# Exploring a minibinder interface on a LuxR-type helix-turn-helix protein

An aspartate sits in a loop of the target, its negative charge facing a cluster of binder arginines. The target is an HTH luxR-type domain-containing protein from Actinomycetota, and the starting design is a helical minibinder of 92 residues. All structures and binding outcomes here come from computation, and none is measured.

Target sequence: MSRADEDPELTREDIVLLQAMSTDDTLEAIARRLDTSVRTLRRRSRSLHDRIGVSGRVEAAVWAACRGLVSR

Starting binder: DIETLKGLKARIDELLPQYLAVSPLYDPNEPEEATVARMRAEGASGEEVAAYRHFRSLRRQIERLALEYSERRNRMMQSPAGAAAVRAFEAQ

Predicted complex (target, then binder):
């Protein structure tokens, strides 16, 4: 259960998306790797960024790194 | 060790505001060389292209530092002593 500081509970799919988006890869390459469309990827990324309180990919990458979630 | 982790965080904290100050000017999701090609076709100056390339350089630096921070943090968390050091640092 999430606690104070409002860190949301992340699904496995959320973590996979966060890790994939923590690179300089194009959205097309990421979408292909995740077997989805660029449109779906953008929608899911926006939703995820809103839930964790960040404004974009790089801020999300830092947010994730501080929690040990960024890896190869 | 914990001093390396602190250094990585300090570098991220230095670079992230610089990135965020300029990031609204650009589409973060297009490939760099495709964007430069379009900018030049639309008449952008060499200075405008250089500013865009600086934005991409900041992004890459922050992403690299974030990866290094995360990987080192995870290694440290594998031992009780490392975990205690990380928790103490991050509680500040």
């Amino acid at each position: 259960m999430s606690r104070a500081d409002e860190d949301p509970e992340l699904t496995r799919e959320d973590i996979v998306l966060l890790q994939a988006m923590s690179t300089d890869d194009t959205l097309e390459a990421i979408a292909r790797r995740l077997d989805t469309s660029v449109r779906t990827l953008r929608r899911r990324s926006r939703s995820l960024h809103d839930r964790i309180g960040v404004s974009g990919r790089v801020e999300a990458a830092v947010w994730a790194a501080c929690r040990g979630l960024v890896s190869r | 060790d914990i001093e390396t982790l602190k250094g990585l965080k300090a570098r991220i904290d230095e670079l992230l505001p610089q990135y965020l100050a300029v990031s609204p000017l650009y589409d973060p999701n297009e490939p760099e060389e495709a964007t430069v090609a379009r900018m030049r076709a639309e008449g952008a100056s060499g200075e405008e292209v250089a500013a865009y390339r600086h934005f991409r350089s900041l992004r890459r630096q922050i992403e690299r530092l974030a990866l290094e921070y995360s990987e080192r943090r995870n290694r440290m968390m594998q031992s009780p002593a490392g975990a205690a050091a990380v928790r103490a640092f991050e509680a500040q």

That aspartate is target Asp24. The binder's third helix runs past it toward the target's C-terminal tail, while the first helix lies against target Val58, Val62 and Cys66. Each candidate makes one or two swaps in the reference, meaning the best binder so far, and is compared with it.

## 1. Positions 63 and 66

With aspartate in place of Glu63 and glutamate in place of Ala66, both in the third helix, the binder is predicted to bind much more weakly. Glu63 rests on target Thr23 and hydrogen-bonds to the backbone of Asp24, while Ala66 just grazes target Ala61 and Ala65. The candidate has no reliable bound arrangement. Shortening one side chain or pushing a charge against nonpolar surface could be responsible, but the swaps cannot be separated.

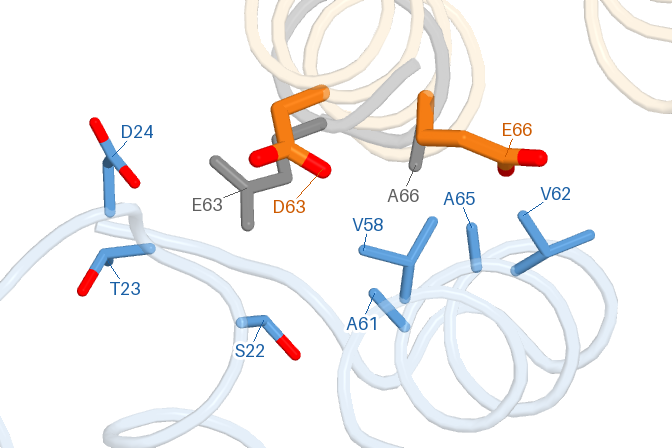
Aspartate in place of Glu63 and glutamate in place of Ala66, overlaid on the reference pose near target Thr23, Asp24, Ala61 and Ala65, with old side chains gray, new ones orange and target residues blue. Here and below, any dashes link polar atoms that lie close in one sampled model; the text goes by what most predictions agree on, which may be fewer bonds.

## 2. Position 66

Isoleucine in place of Ala66 is predicted to impair binding severely. Alanine's light touch on target Ala61 and Ala65 gives way to a complex that cannot be modelled with confidence. Isoleucine is uncharged, so the likely problem is bulk where the helices approach closely, which could apply to the earlier glutamate too.

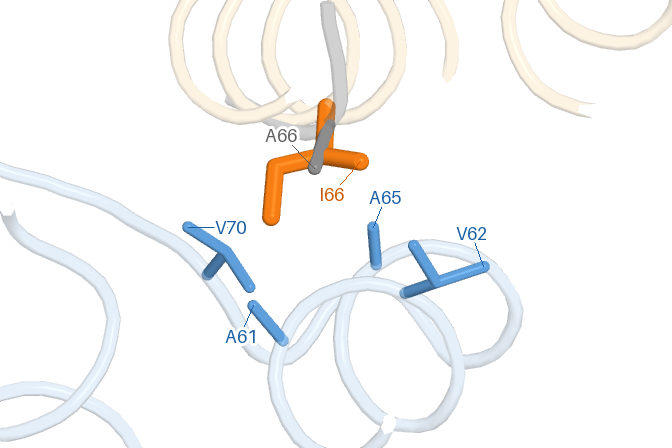
Isoleucine in place of Ala66, overlaid on the reference pose near target Ala61, Val62, Ala65 and Val70.

## 3. Position 19

Phenylalanine in place of Tyr19, in the first helix, gives a candidate predicted to bind far more weakly. Tyrosine lies against target Val58, whereas the phenylalanine version finds no dependable placement. Only a hydroxyl is removed, and the contact with valine does not explain so large a loss.

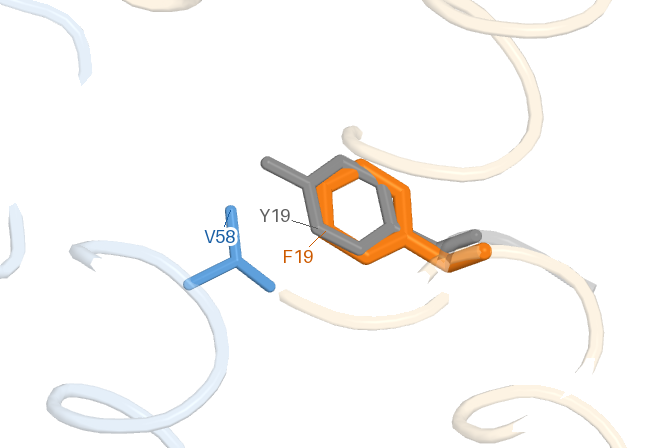
Phenylalanine in place of Tyr19, beside target Val58.

## 4. Positions 20 and 90

Methionine in place of Leu20 and aspartate in place of Glu90 are together predicted to improve binding. In the first helix, Leu20 only brushes target Ser55 and Glu59, while methionine settles against Glu59. In the fourth helix, Glu90 skims target Cys66, and aspartate makes no lasting contact. Methionine's longer, flexible chain plausibly fits better, although neither swap is tested alone. Both enter the reference.

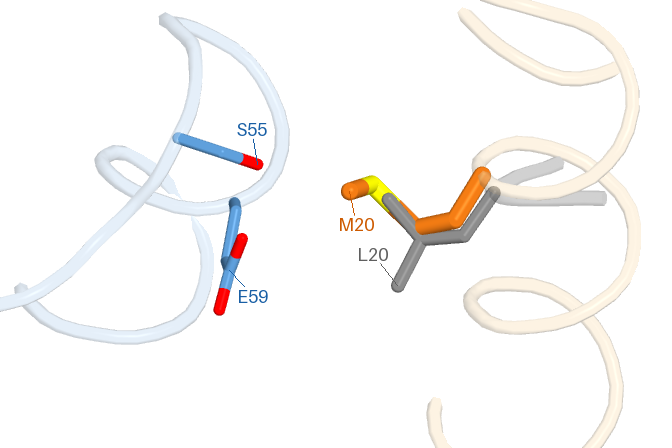
Methionine in place of Leu20, near target Ser55 and Glu59.

## 5. Position 56

Lysine in place of Arg56, in the third helix, is predicted to impair binding greatly. Arginine forms a salt bridge with target Asp24, and with lysine the binder's placement becomes uncertain. Since the positive charge is preserved, the site probably depends on arginine's reach or its broad, hydrogen-bonding guanidinium group.

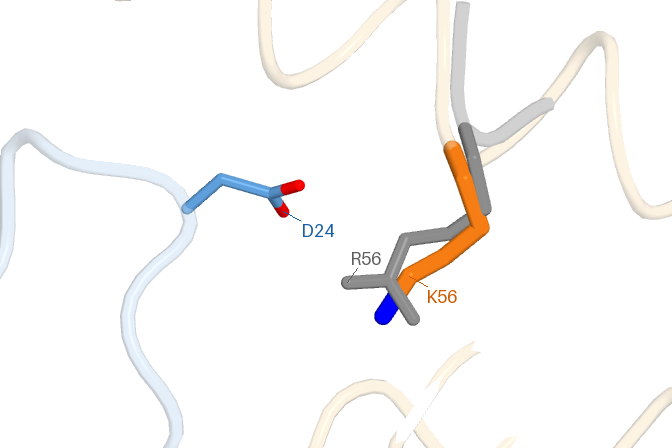
Lysine in place of Arg56, overlaid on the reference pose beside target Asp24.

## 6. Positions 29 and 70

The candidate with threonine in place of Asn29 and leucine in place of Ser70 is predicted to bind much more weakly. Asn29, in a binder loop, touches target Leu27 and hydrogen-bonds to Arg57. Ser70, in the third helix, nestles among target Ala65, Gly68 and Val70, hydrogen-bonding to the backbone of Leu69 and Val70. No convincing complex emerges after the swaps. Leucine lacks serine's hydroxyl and threonine lacks asparagine's amide, so either could contribute.

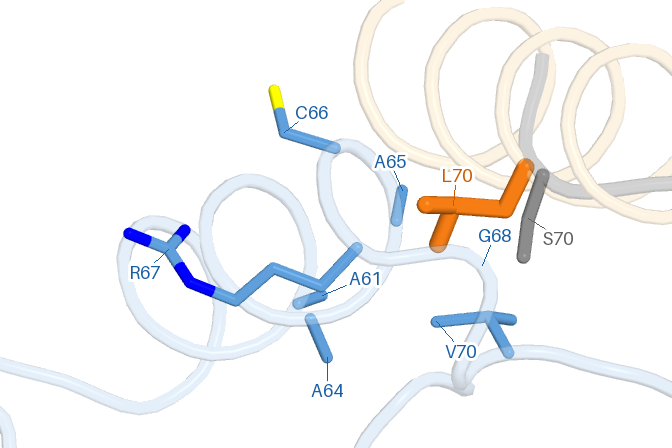
Leucine in place of Ser70, overlaid on the reference pose near target Ala65, Gly68 and Val70.

## 7. Position 16

Valine in place of Leu16 is predicted to impair binding sharply. Leucine reaches from the first helix to target Val62, but the valine candidate cannot be placed reliably. Both side chains are hydrophobic, which suggests that length matters. Valine's lower preference for helices may also play a part.

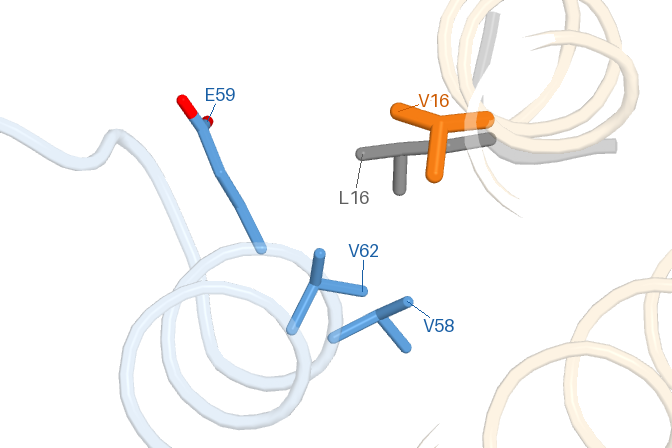
Valine in place of Leu16, near target Val58, Glu59 and Val62.

## 8. Position 9

With arginine in place of Lys9, in the first helix, the binder is predicted to bind far more weakly. Both residues lie against target Cys66 and both are positively charged, so the contacts leave this result unexplained.

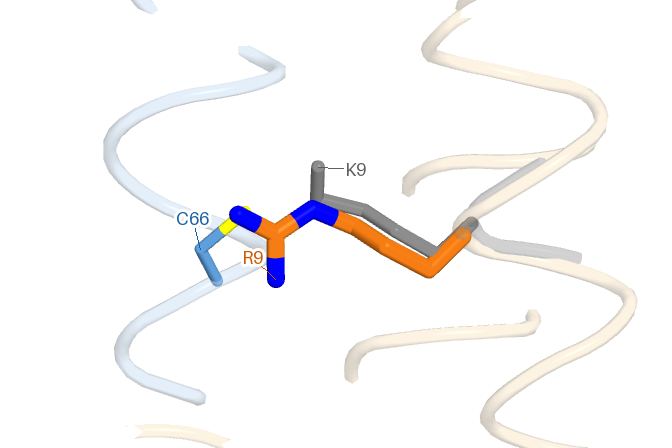
Arginine in place of Lys9, beside target Cys66.

## 9. Position 31

Aspartate in place of Pro31, in the binder loop, yields a candidate predicted to bind more tightly. Proline rests on target Thr26, which aspartate hardly reaches, but binder Arg59 gains a hydrogen bond to the backbone of target Thr23. Removing proline's rigid ring may let the loop and nearby interface settle differently. This candidate becomes the reference.

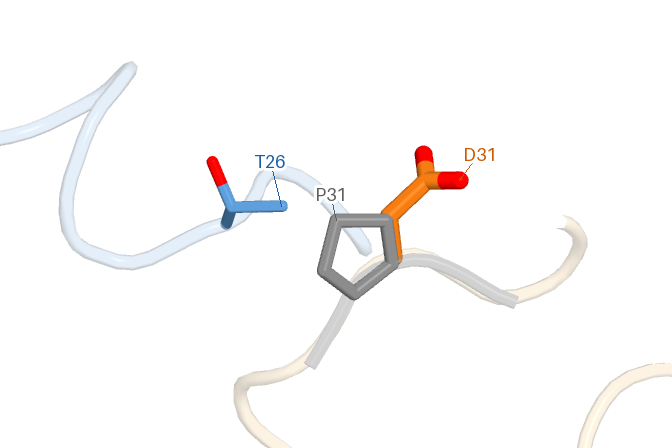
Aspartate in place of Pro31, near target Thr26.

## 10. Position 19

Phenylalanine in place of Tyr19, now made in the updated reference, is predicted to impair binding severely. Tyrosine still meets target Val58, and the candidate again lacks a trustworthy bound structure. The swaps adopted since candidate 3 do not make phenylalanine acceptable, and the cause remains unclear.

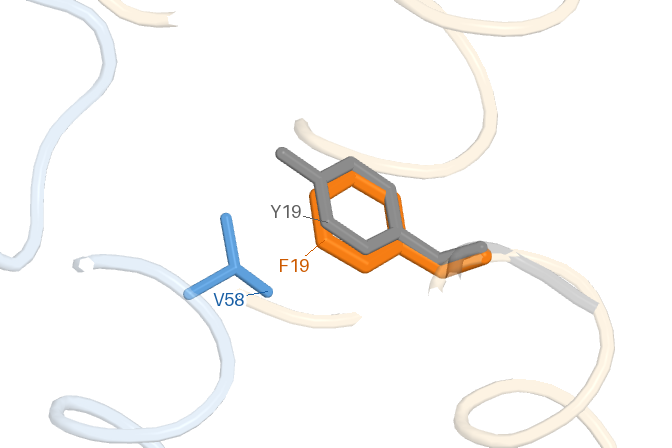
Phenylalanine in place of Tyr19, overlaid on the reference pose beside target Val58.

## 11. Position 60

A binder with leucine in place of Arg60, in the third helix, is predicted to bind much more weakly. Arginine both presses against target Asp24 and forms a salt bridge with it, while leucine keeps only the packing. Binder Arg59 also loses its hydrogen bond to target Thr23 and its contact with Arg57, and binder Glu63 parts from target Ser22. The missing charge pair is the likeliest cause.

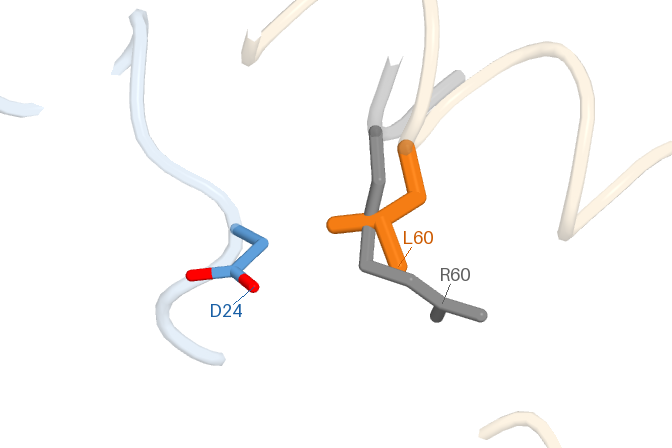
Leucine in place of Arg60, beside target Asp24.

## 12. Position 63

Leucine in place of Glu63 is predicted to improve binding. Glutamate touches target Ser22 and Thr23 and hydrogen-bonds to the backbone of Asp24, but holds a negative charge near that aspartate. Leucine fits against the same residues without the charge. Relief of repulsion seems to outweigh losing both that hydrogen bond and binder Arg59's bond to target Thr23, along with Arg59's packing on Asp24 and Arg57. This reading is compatible with candidate 1, whose aspartate keeps the charge. Leu63 joins the reference.

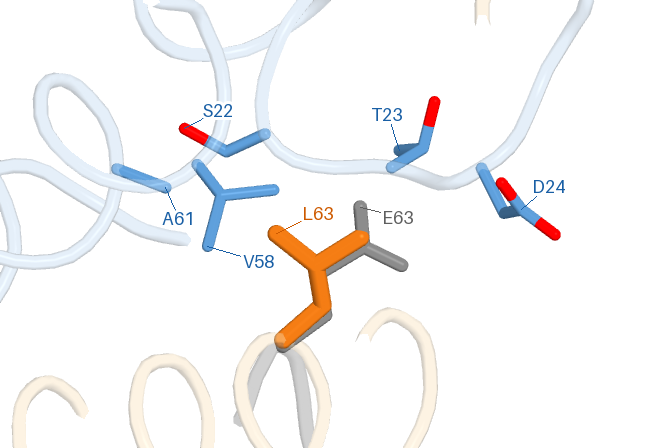
Leucine in place of Glu63, near target Ser22, Thr23 and Asp24.

## 13. Position 27

Glutamate in place of Asp27, in the binder loop, is predicted to leave binding about the same. Aspartate forms a salt bridge with target Arg42, whereas glutamate makes only glancing contact. This pairing apparently matters less than those around target Asp24. The reference keeps Asp27.

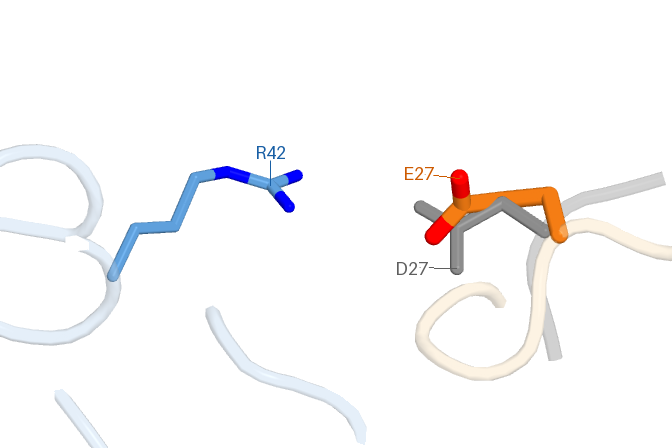
Glutamate in place of Asp27, near target Arg42.

## 14. Position 67

With alanine in place of Leu67, in the third helix, the candidate is predicted to bind about as tightly as the reference. Leucine lies along target Val70, Ser71 and Arg72, while alanine merely brushes Val70. Covering the very end of the target chain may be worth little, perhaps because such ends tend to be mobile. Leu67 stays.

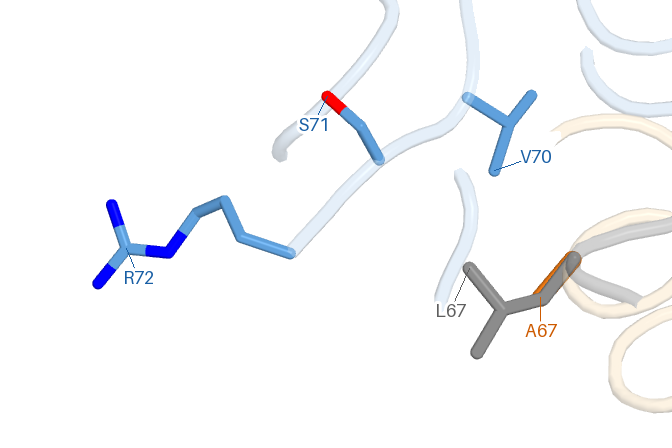
Alanine in place of Leu67, near target Val70, Ser71 and Arg72.

## 15. Position 70

Glycine in place of Ser70 is predicted to impair binding. Serine's hydrogen bonds to the backbone of target Leu69 and Val70 disappear, leaving faint contact with Ala65 and Val70. Binder Ala66 gains contact with target Val62, but Leu16 loses it, and binder Asn74 loses its hydrogen bond to target Gly68. Small size alone seems insufficient: the hydroxyl probably anchors the target's tail, and glycine may also loosen the helix. Serine is retained.

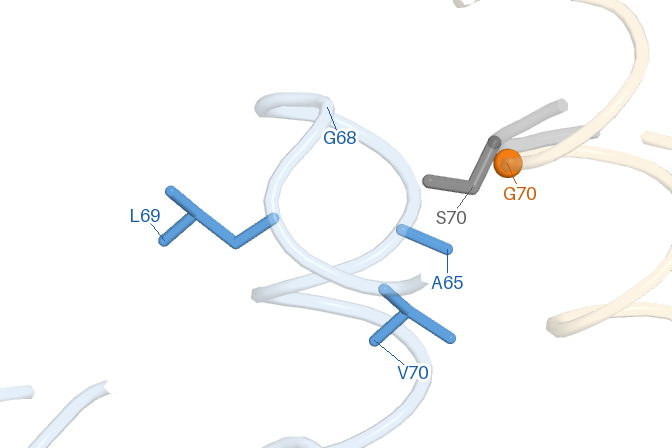
Glycine in place of Ser70, near target Ala65, Gly68, Leu69 and Val70.

## 16. Position 19

Leucine in place of Tyr19 is predicted to make little difference to binding. It sits against target Val58 as tyrosine does, so neither the ring nor the hydroxyl appears essential in this reference. A lost hydroxyl is therefore an inadequate explanation for the phenylalanine results. The reference keeps Tyr19.

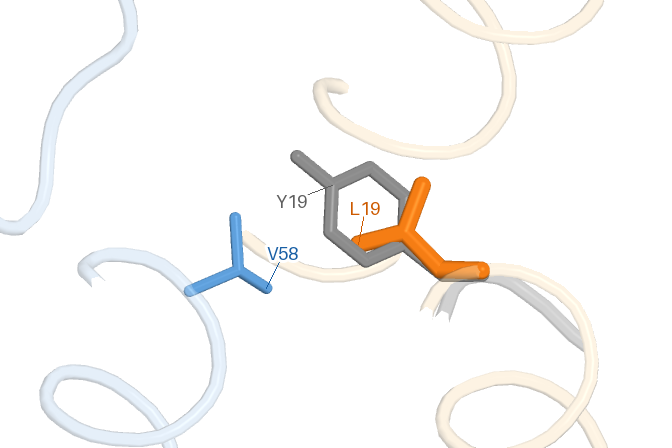
Leucine in place of Tyr19, beside target Val58.

## The resulting design

Candidate 12 is the best overall and is predicted to bind far more tightly than the starting binder, with a confidently modelled interface. It carries methionine in place of Leu20, aspartate in place of Pro31, leucine in place of Glu63 and aspartate in place of Glu90.

Final binder: DIETLKGLKARIDELLPQYMAVSPLYDPNEDEEATVARMRAEGASGEEVAAYRHFRSLRRQILRLALEYSERRNRMMQSPAGAAAVRAFDAQ

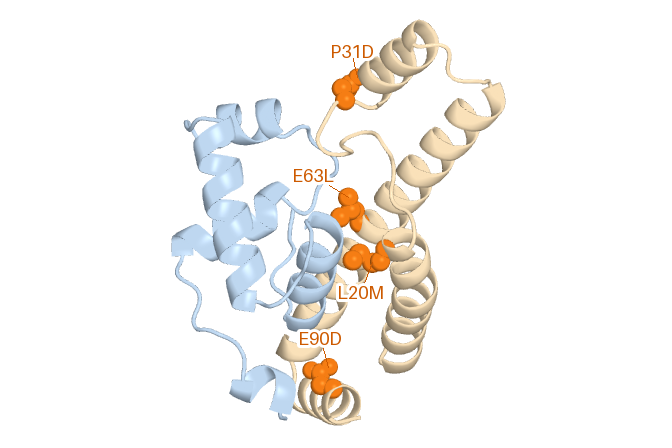
The whole final complex, with the target pale blue, the binder pale orange and side chains that differ from the start as orange spheres.

## What this target wants from a binder

Around target Asp24, the predictions favor salt bridges from binder Arg56, Arg59 and Arg60, with leucine instead of an acid at position 63. Lysine at 56 and leucine at 60 are strongly disfavored, while the case for Arg59 rests on its contacts alone.

Along the target helix bearing Val58, Val62 and Cys66, they favor closely fitted binder side chains: Lys9, Leu16, tyrosine or leucine at 19, and a small Ala66. Met20 is favored too, though only tested together with Asp90. Bulk at 66 is best avoided, as are the seemingly conservative arginine at 9, valine at 16 and phenylalanine at 19.

Toward the target's tail, the modelled interface uses hydrogen bonds from binder Ser70, Arg73 and Asn74 to the target backbone, and position 70 appears to need a small side chain with a hydroxyl. In the binder loop, aspartate is preferred to proline at 31. Positions 27 and 67 look more forgiving, since each can give up contacts with little change in predicted binding.